# Reading a nanobody interface on a fungal A/B barrel protein

The target is a stress-response A/B barrel domain-containing protein from Mucorineae fungi, and the sequence used may be just one domain of it. Its site combines a helical surface with neighbouring strand and loop residues.

Target sequence: MTKVIHIVIVKFKPEVTEEVKERVGSEIRALKDKIPEIISATAGKNFTDRSQGFEYGWVVEVKDKNGLSVYNDHPAHLEFVSKNKPLIADLLAFDYEV

Starting nanobody: QVQLVETGGGLVQAGGSLRLSCATSGFEEDIRFSGWYRQAPGKERELVASINRSEYEYYADSVKGRFTISRDNAKNTISLEMNSLKPDDTAVYYCNIISYRSFIDDNWGQGTQVTVSS

A model of the two together, with the target as the first chain:
Amino acid sequence: MTKVIHIVIVKFKPEVTEEVKERVGSEIRALKDKIPEIISATAGKNFTDRSQGFEYGWVVEVKDKNGLSVYNDHPAHLEFVSKNKPLIADLLAFDYEV
Amino acid sequence: QVQLVETGGGLVQAGGSLRLSCATSGFEEDIRFSGWYRQAPGKERELVASINRSEYEYYADSVKGRFTISRDNAKNTISLEMNSLKPDDTAVYYCNIISYRSFIDDNWGQGTQVTVSS
Repeated sequence: MTKVIHIVIVKFKPEVTEEVKERVGSEIRALKDKIPEIISATAGKNFTDRSQGFEYGWVVEVKDKNGLSVYNDHPAHLEFVSKNKPLIADLLAFDYEV
Repeated sequence: QVQLVETGGGLVQAGGSLRLSCATSGFEEDIRFSGWYRQAPGKERELVASINRSEYEYYADSVKGRFTISRDNAKNTISLEMNSLKPDDTAVYYCNIISYRSFIDDNWGQGTQVTVSS
């Protein structure tokens, strides 16, 4: 049984404050309490200069590819994504199995 | 490439109703959700309502019970029925979508102005 690691990194729009960025991170971490398929969820600010301007990111671990699909379609996740879309200037998602 | 055209805005008295429409084109087959957003002068653009492909609906607390989102896939339109309008609903309204292939599509339309007078 392979686990899935879901990685997202973002650039926020220039007007987004540090307080709002941390709120976004808190919302991602809280998804673990709302979506049973999540094994772990972490979020944080980039602290190096190698990210090509991507400044914040999160890592969500789910049990398998089906769990990733359930996560992506879950109402709590869709609420998070739809609410925060206006804050995001750029995003990359990357998924792999372990 | 997604293109979005919002229509249906206008001037209305408090307590009145409007129906907004969003024509979509160039979208990916796997649209995950469609949403209506609004932006008042000096404020951030905020989510008002959204609907996913399973027809789960989300509403911001400020509009719950007054606004209804709907989607017509045959016509490629997303609608927002707005009832019991308040002056605080005054804003430019925008629609947008999220697909499975593109997490972020920063291709916003021009929006449609809604002005609610007291």

Each chain is numbered sequentially, without an antibody numbering scheme. All structures and binding outcomes here come from computation, and none from measurement.

At the start, the nanobody's CDR1, CDR2 and framework cover the target's helical surface, including D73, P75, L78, E79 and S82. CDR3 reaches the target's K85, strand residue L91 and loop residue K13. Each mutant is built from, and compared with, the best design so far, called the working design. Substitutions always refer to the binder.

## 1. Y56->F and F103->R

Y56 in CDR2 rests on the target's P75, and F103 in CDR3 lies against the target's L91. What happens when one loses its hydroxyl and the other becomes positively charged?

The modelled interaction gets much stronger, and this mutant becomes the working design. F56 keeps the proline contact. R103 forms a salt bridge with the target's D90 and lies along its L92, despite the positive target residue K11 nearby. The charge pair is a plausible contributor, but neither substitution is tested alone.

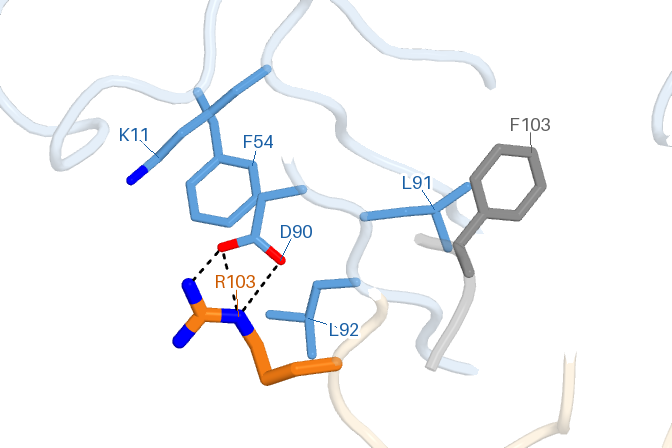
F103->R near the target's K11, D90, L91 and L92, with the old binder overlaid on the new pose, the old side chain gray, the new one orange and target residues blue. Only one of the repeated predictions is pictured each time, with dashes for its possible hydrogen bonds; the description keeps to bonds found in a majority of the models.

## 2. I97->K and R103->G

In CDR3, I97 only grazes the target's K85, while R103 pairs with the target's D90. How does the complex respond to a lysine at the first position and no side chain at the second?

The modelled interaction is essentially unchanged, so the working design stays. K97 still grazes K85, and G103 just brushes the target's D90 and L91. The salt bridge therefore seems dispensable here, although the contacts do not reveal what makes up for it.

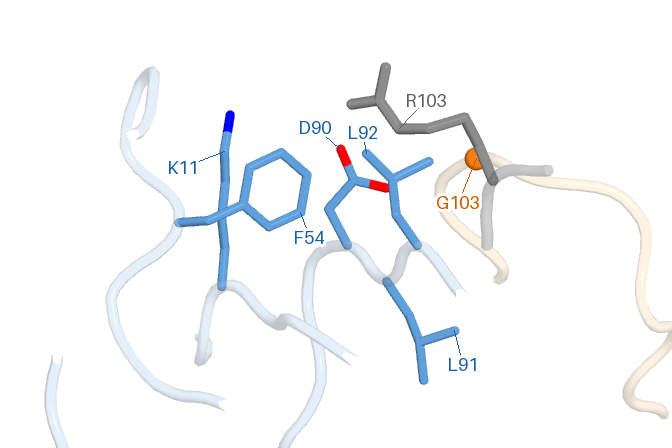
R103->G beside the target's K11, D90, L91 and L92.

## 3. I104->L

I104 in CDR3 touches the target's K85 and L91 and shares a backbone hydrogen bond with L91. Does it matter where this side chain branches?

The predicted stability hardly moves, and the substitution is not kept. L104 has no lasting hold on the target, and R103 loses its salt bridge. The binder's F33 also trades the target's S82 for H77. These contacts do not explain the even result.

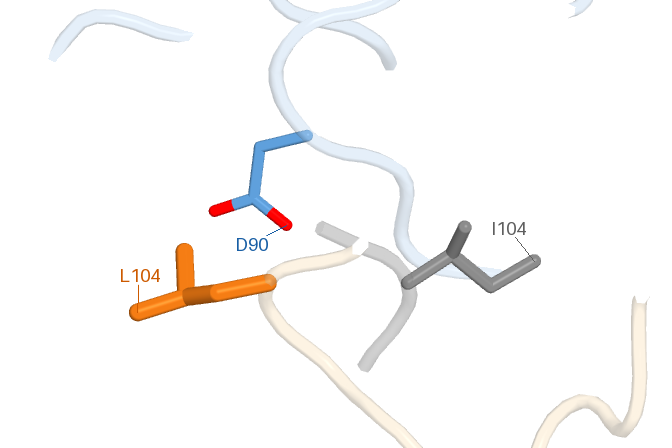
I104->L near the target's D90, with the old binder overlaid on the new pose.

## 4. R103->S

R103 reaches the target's D90 and L92. What does a small polar residue do in its place?

Serine is predicted to destabilize the complex, so arginine stays. S103 makes no persistent contact, and the binder's N96 loses its hydrogen bond to the target's K85. Since the glycine mutant holds its ground, the missing salt bridge cannot be the whole explanation. Glycine's flexibility, or the accompanying K97, may offer compensation that this mutant lacks.

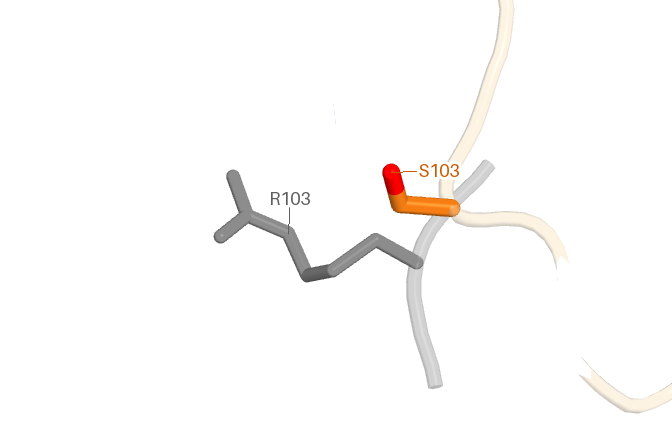
R103->S, with the old binder overlaid on the new pose and no target residue near enough to draw.

## 5. F56->P and R103->L

F56 sits on the target's P75, and R103 meets the target's D90 and L92. How do two aliphatic replacements fare?

The modelled interaction gets far weaker, and both are discarded. The nanobody settles in a different position, with P56 off the target and L103 against the target's V81. The binder's F33 leaves the target's L78 and V81. Proline may distort CDR2, but either substitution could drive the rearrangement.

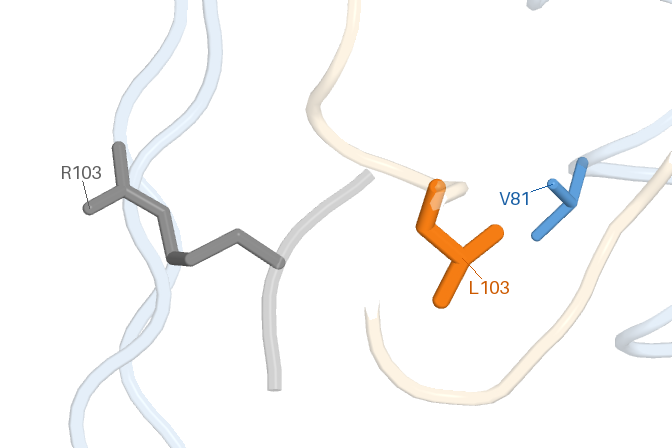
R103->L by the target's V81, with the old binder overlaid on the new pose.

## 6. S54->K

S54 in CDR2 touches the target's D73 and hydrogen-bonds to it. What follows from exchanging that short side chain for a long, positive one?

The substitution is predicted to stabilize the complex and joins the working design. K54 lies against D73 without the hydrogen bond, while in CDR3 the binder's S102 gains a backbone hydrogen bond with the target's A93. A positive charge probably suits the neighbourhood of an aspartate, although K54 shows no salt bridge.

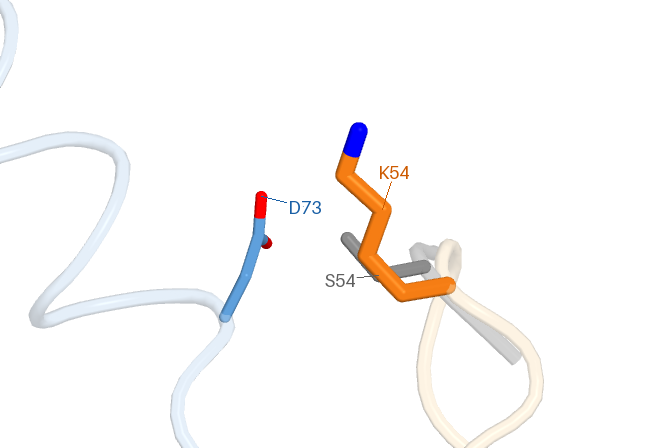
S54->K next to the target's D73.

## 7. F56->L

F56 rests its ring on the target's P75. How does leucine, also hydrophobic, compare?

With leucine the modelled interaction gets weaker, and phenylalanine is retained. L56 touches both P75 and the target's L78, but the binder's R53 no longer lies against the target's D73. A flat aromatic face often stacks well on proline, which may be worth more here than reaching an extra neighbour.

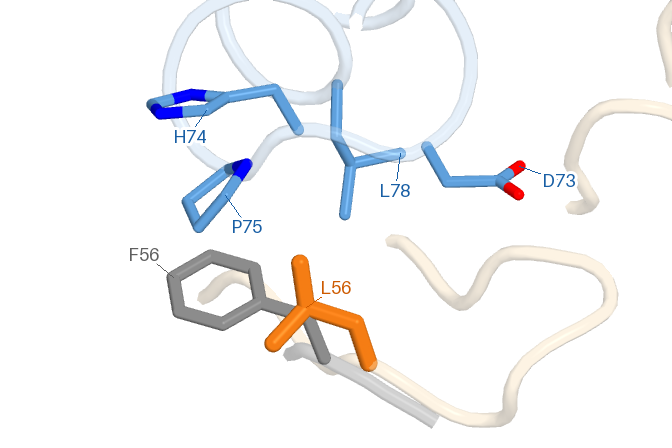
F56->L among the target's D73, H74, P75 and L78.

## 8. F33->N and Y58->F

F33 in CDR1 covers the target's L78, V81 and S82, and Y58 in CDR2 lies across the target's E79 and K83. What if the first becomes more polar and the second less so?

The pair is predicted to destabilize the complex severely and is dropped. N33 keeps L78 and hydrogen-bonds to S82 but leaves V81, while F58 loses K83. The binder's S50 and N52 lose their hydrogen bonds to the target too. Poorer cover of the hydrophobic patch is a likely cause, though the two effects cannot be separated.

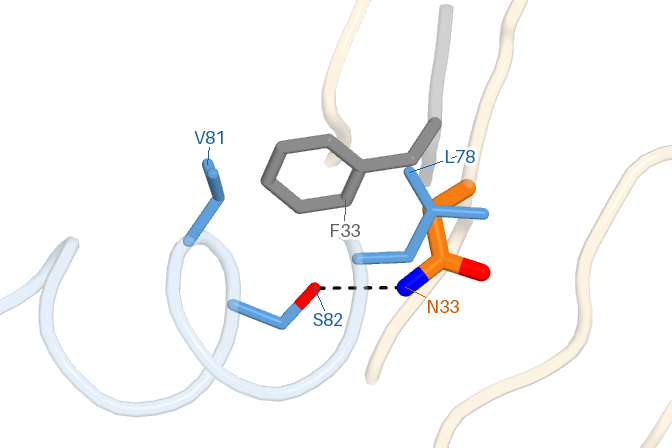
F33->N facing the target's L78, V81 and S82.

## 9. I51->V and N52->D

In CDR2, I51 skims the target's L78, while N52 touches L78 and hydrogen-bonds to the backbone of the target's D73. How much can two such similar replacements matter?

The modelled interaction gets much weaker, so neither is kept. V51 loses its light touch, and D52 stays on L78 without the hydrogen bond. Aspartate lacks asparagine's donor group and brings a negative charge near D73, which could explain the loss. Valine may also support the loop less well.

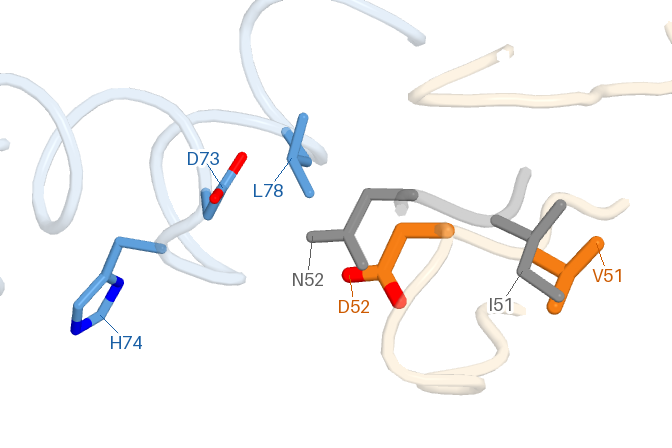
N52->D and I51->V near the target's D73, H74 and L78.

## 10. S50->V and D105->M

S50 in CDR2 hydrogen-bonds to the target's S82, and D105 in CDR3 lightly touches the target's K85, A89 and D90. What comes of making both hydrophobic?

This mutant is predicted to destabilize the complex greatly and is set aside. V50 meets S82 but has no hydroxyl to bond with, and M105 only brushes K85. The binder's N52, R53 and K54 all lose contacts with the target's D73. A bulkier residue 50 may displace CDR2, though methionine could share the blame.

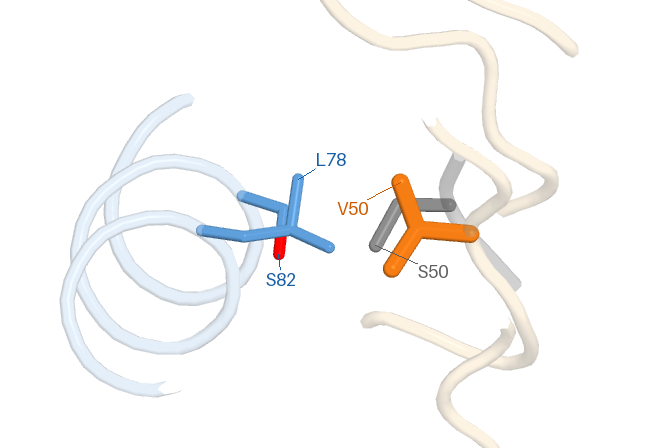
S50->V beside the target's L78 and S82.

## 11. D106->R

D106 in CDR3 forms a salt bridge with the target's K13 and touches its A89. What does reversing the charge do?

The reversal is predicted to destabilize the complex, and aspartate stays. R106 hydrogen-bonds to the backbone of A89, but the salt bridge is gone, as is the contact between the binder's W108 and the target's P86. The target's lysine probably favors an acidic partner.

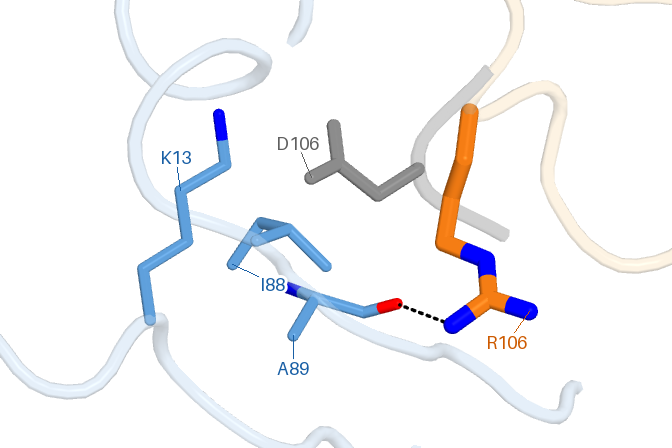
D106->R near the target's K13, I88 and A89.

## 12. S50->A and N96->R

S50 hydrogen-bonds to the target's S82, and N96 in CDR3 does the same with the target's K85. How do alanine and arginine serve in these places?

The modelled interaction gets far weaker, and the working design stands. No reliable binding arrangement emerges, so there are no new contacts to interpret. On chemical grounds, alanine cannot make the side-chain hydrogen bond, and arginine may be repelled by K85.

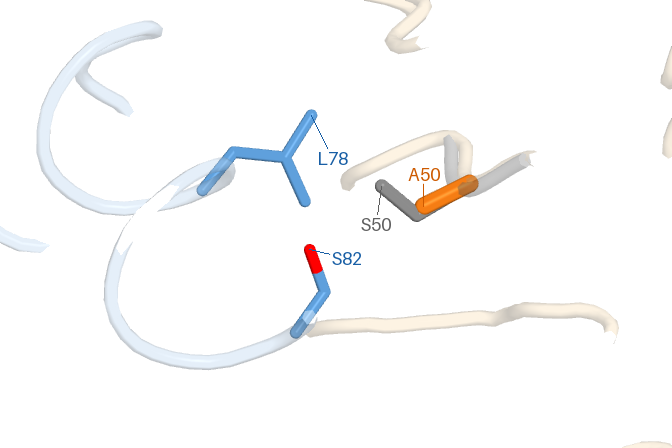
S50->A near the target's L78 and S82, with the mutant overlaid on the earlier design's pose.

## 13. Y58->V

Y58 spans the target's E79 and K83. What changes when a small branched side chain replaces its ring?

The modelled interaction stays about as strong, and tyrosine is kept. V58 touches the target's L78 and E79, and the binder's R53 gains a hydrogen bond to the target's S69. These gains may offset the loss of K83, and they suggest that the ring is not essential.

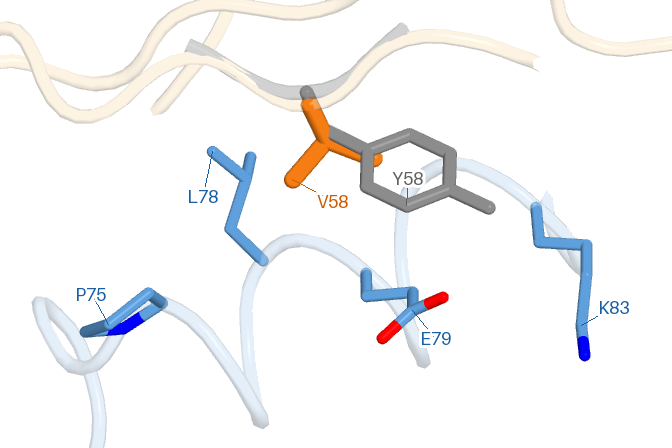
Y58->V among the target's P75, L78, E79 and K83.

## 14. Y58->R and N96->G

Y58 lies by the target's acidic E79 and basic K83, while N96 hydrogen-bonds to the target's K85. What is the net effect of adding a charge and removing an amide?

Together they are predicted to destabilize the complex sharply, and both are left behind. R58 does form a salt bridge with E79, but G96 hardly reaches K85. The binder's F33 loses the target's V81, and S50 loses its hydrogen bond. The new charge pair apparently cannot make up for the wider disruption, whichever substitution causes it.

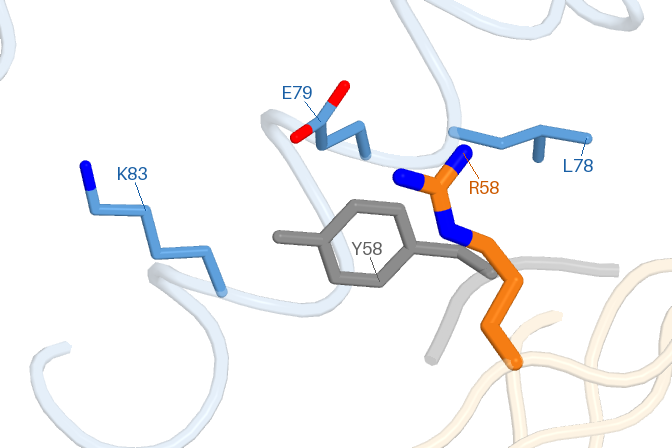
Y58->R near the target's L78, E79 and K83.

## 15. I51->T and Y58->E

I51 makes glancing contact with the target's L78, and Y58 covers the target's E79 and K83. How does the site receive a hydroxyl and an acid here?

The modelled interaction gets much weaker, so the mutant goes no further. The nanobody moves, and neither new residue holds the target. Framework residues Y37 and L47 also stop lying against the target's S82. Repulsion between E58 and E79 is plausible, as is poorer loop support from threonine.

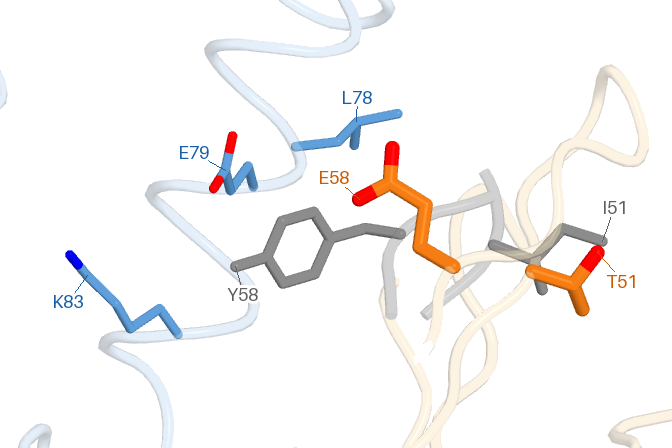
Y58->E and I51->T near the target's L78, E79 and K83.

## 16. F33->H and D106->I

F33 lies over the target's L78, V81 and S82, and D106 pairs with the target's K13. What happens with a polar ring at one and a hydrophobic side chain at the other?

A large loss of stability is predicted, and the working design is unchanged. The mutant's placement is too uncertain to assign contacts. Histidine may suit the hydrophobic patch less well, and isoleucine cannot form a salt bridge, but their shares are unknown.

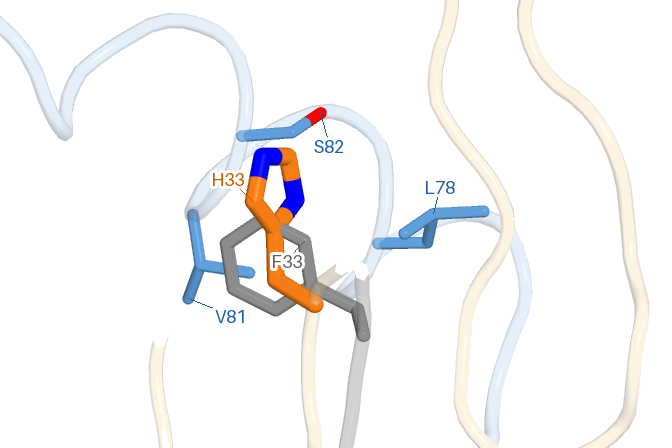
F33->H by the target's L78, V81 and S82, with the mutant overlaid on the earlier design's pose.

## 17. F33->A and I51->P

F33 covers the target's L78, V81 and S82, with I51 at the fringe of L78. What do a methyl group and a constrained backbone do here?

They are predicted to destabilize the complex heavily and are not carried forward. A33 only skims L78 and S82, P51 loses touch, and the hydrogen bonds from the binder's S50 and N52 disappear. Alanine probably leaves a gap, while proline may disturb CDR2.

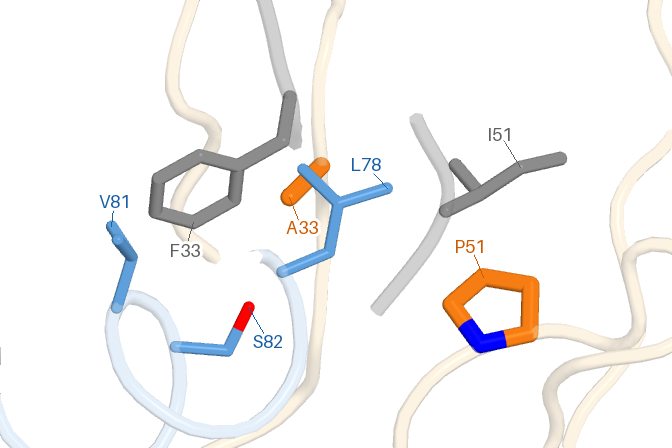
F33->A and I51->P near the target's L78, V81 and S82.

## 18. F56->M and S102->R

F56 sits against the target's P75, and S102 in CDR3 shares a backbone hydrogen bond with the target's A93. How do two long, flexible side chains compare?

The modelled interaction gets far weaker, and neither is adopted. M56 still touches P75, but R102 loses the backbone bond and merely grazes the target's L91 and L92. The binder's N96 also loses its hydrogen bond. The result fits a preference for an aromatic residue 56, although the CDR3 change could matter as much.

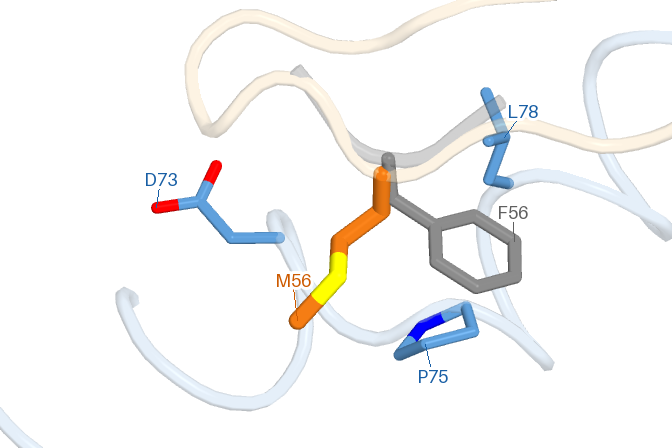
F56->M near the target's D73, P75 and L78.

## 19. E57->I and R101->G

E57 in CDR2 just brushes the target's L78, and R101 in CDR3 has no regular partner on the target. What does removing these two peripheral charges do?

The pair is predicted to stabilize the complex, giving a new working design. I57 still only brushes L78, and G101 stays clear of the target. Elsewhere, the binder's R53 gains a hydrogen bond to the target's S69, D105 gains one involving backbone with the target's K85, and D106 lies against the target's K13. S102's backbone bond and R103's contact with the target's L92 are lost. The benefit seems indirect, perhaps through loop shape, and cannot be assigned to either substitution.

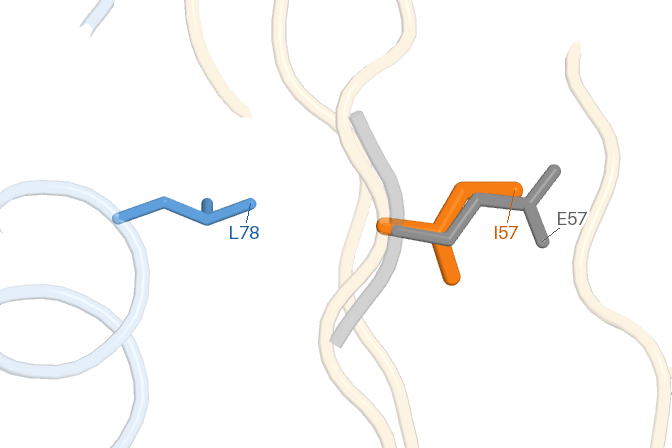
E57->I near the target's L78.

## What this target wants

The best design carries S54->K, Y56->F, E57->I, R101->G and F103->R. Its modelled interaction is far stronger than the starting nanobody's, and its interface is predicted with confidence.

Final nanobody: QVQLVETGGGLVQAGGSLRLSCATSGFEEDIRFSGWYRQAPGKERELVASINRKEFIYYADSVKGRFTISRDNAKNTISLEMNSLKPDDTAVYYCNIISYGSRIDDNWGQGTQVTVSS

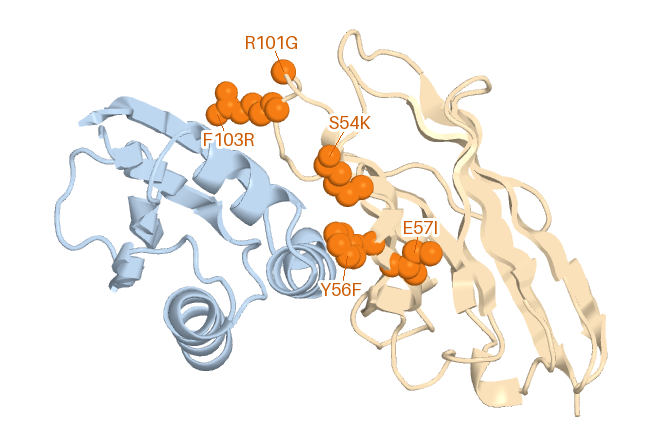
The whole final complex, with the target pale blue, the binder pale orange and side chains that differ from the start as orange spheres.

On the helical surface, the predictions favor a large hydrophobic residue at binder position 33, over the target's L78 and V81, and an aromatic one at 56, on the target's P75. They favor serine at 50 for the target's S82, asparagine at 52 for the backbone of the target's D73, and positive residues at 53 and 54 beside that aspartate. Position 58 accepts tyrosine or valine. Framework residues Y37, L47 and W108 cover the target's S82 and P86, though they are never varied.

In CDR3, the predictions favor asparagine at 96 for the target's K85 and an acid at 106 for the target's K13. Arginine at 103 pairs with the target's D90, although a glycine mutant does about as well.

Single substitutions argue against leucine at 56, serine at 103 and arginine at 106. Paired ones warn, less specifically, against shrinking or adding polarity to F33, replacing I51, charging position 58, putting proline in CDR2, or giving up the hydrogen bonds at 50, 52 and 96. A new contact is no guarantee of a predicted gain, especially when established ones are lost around it.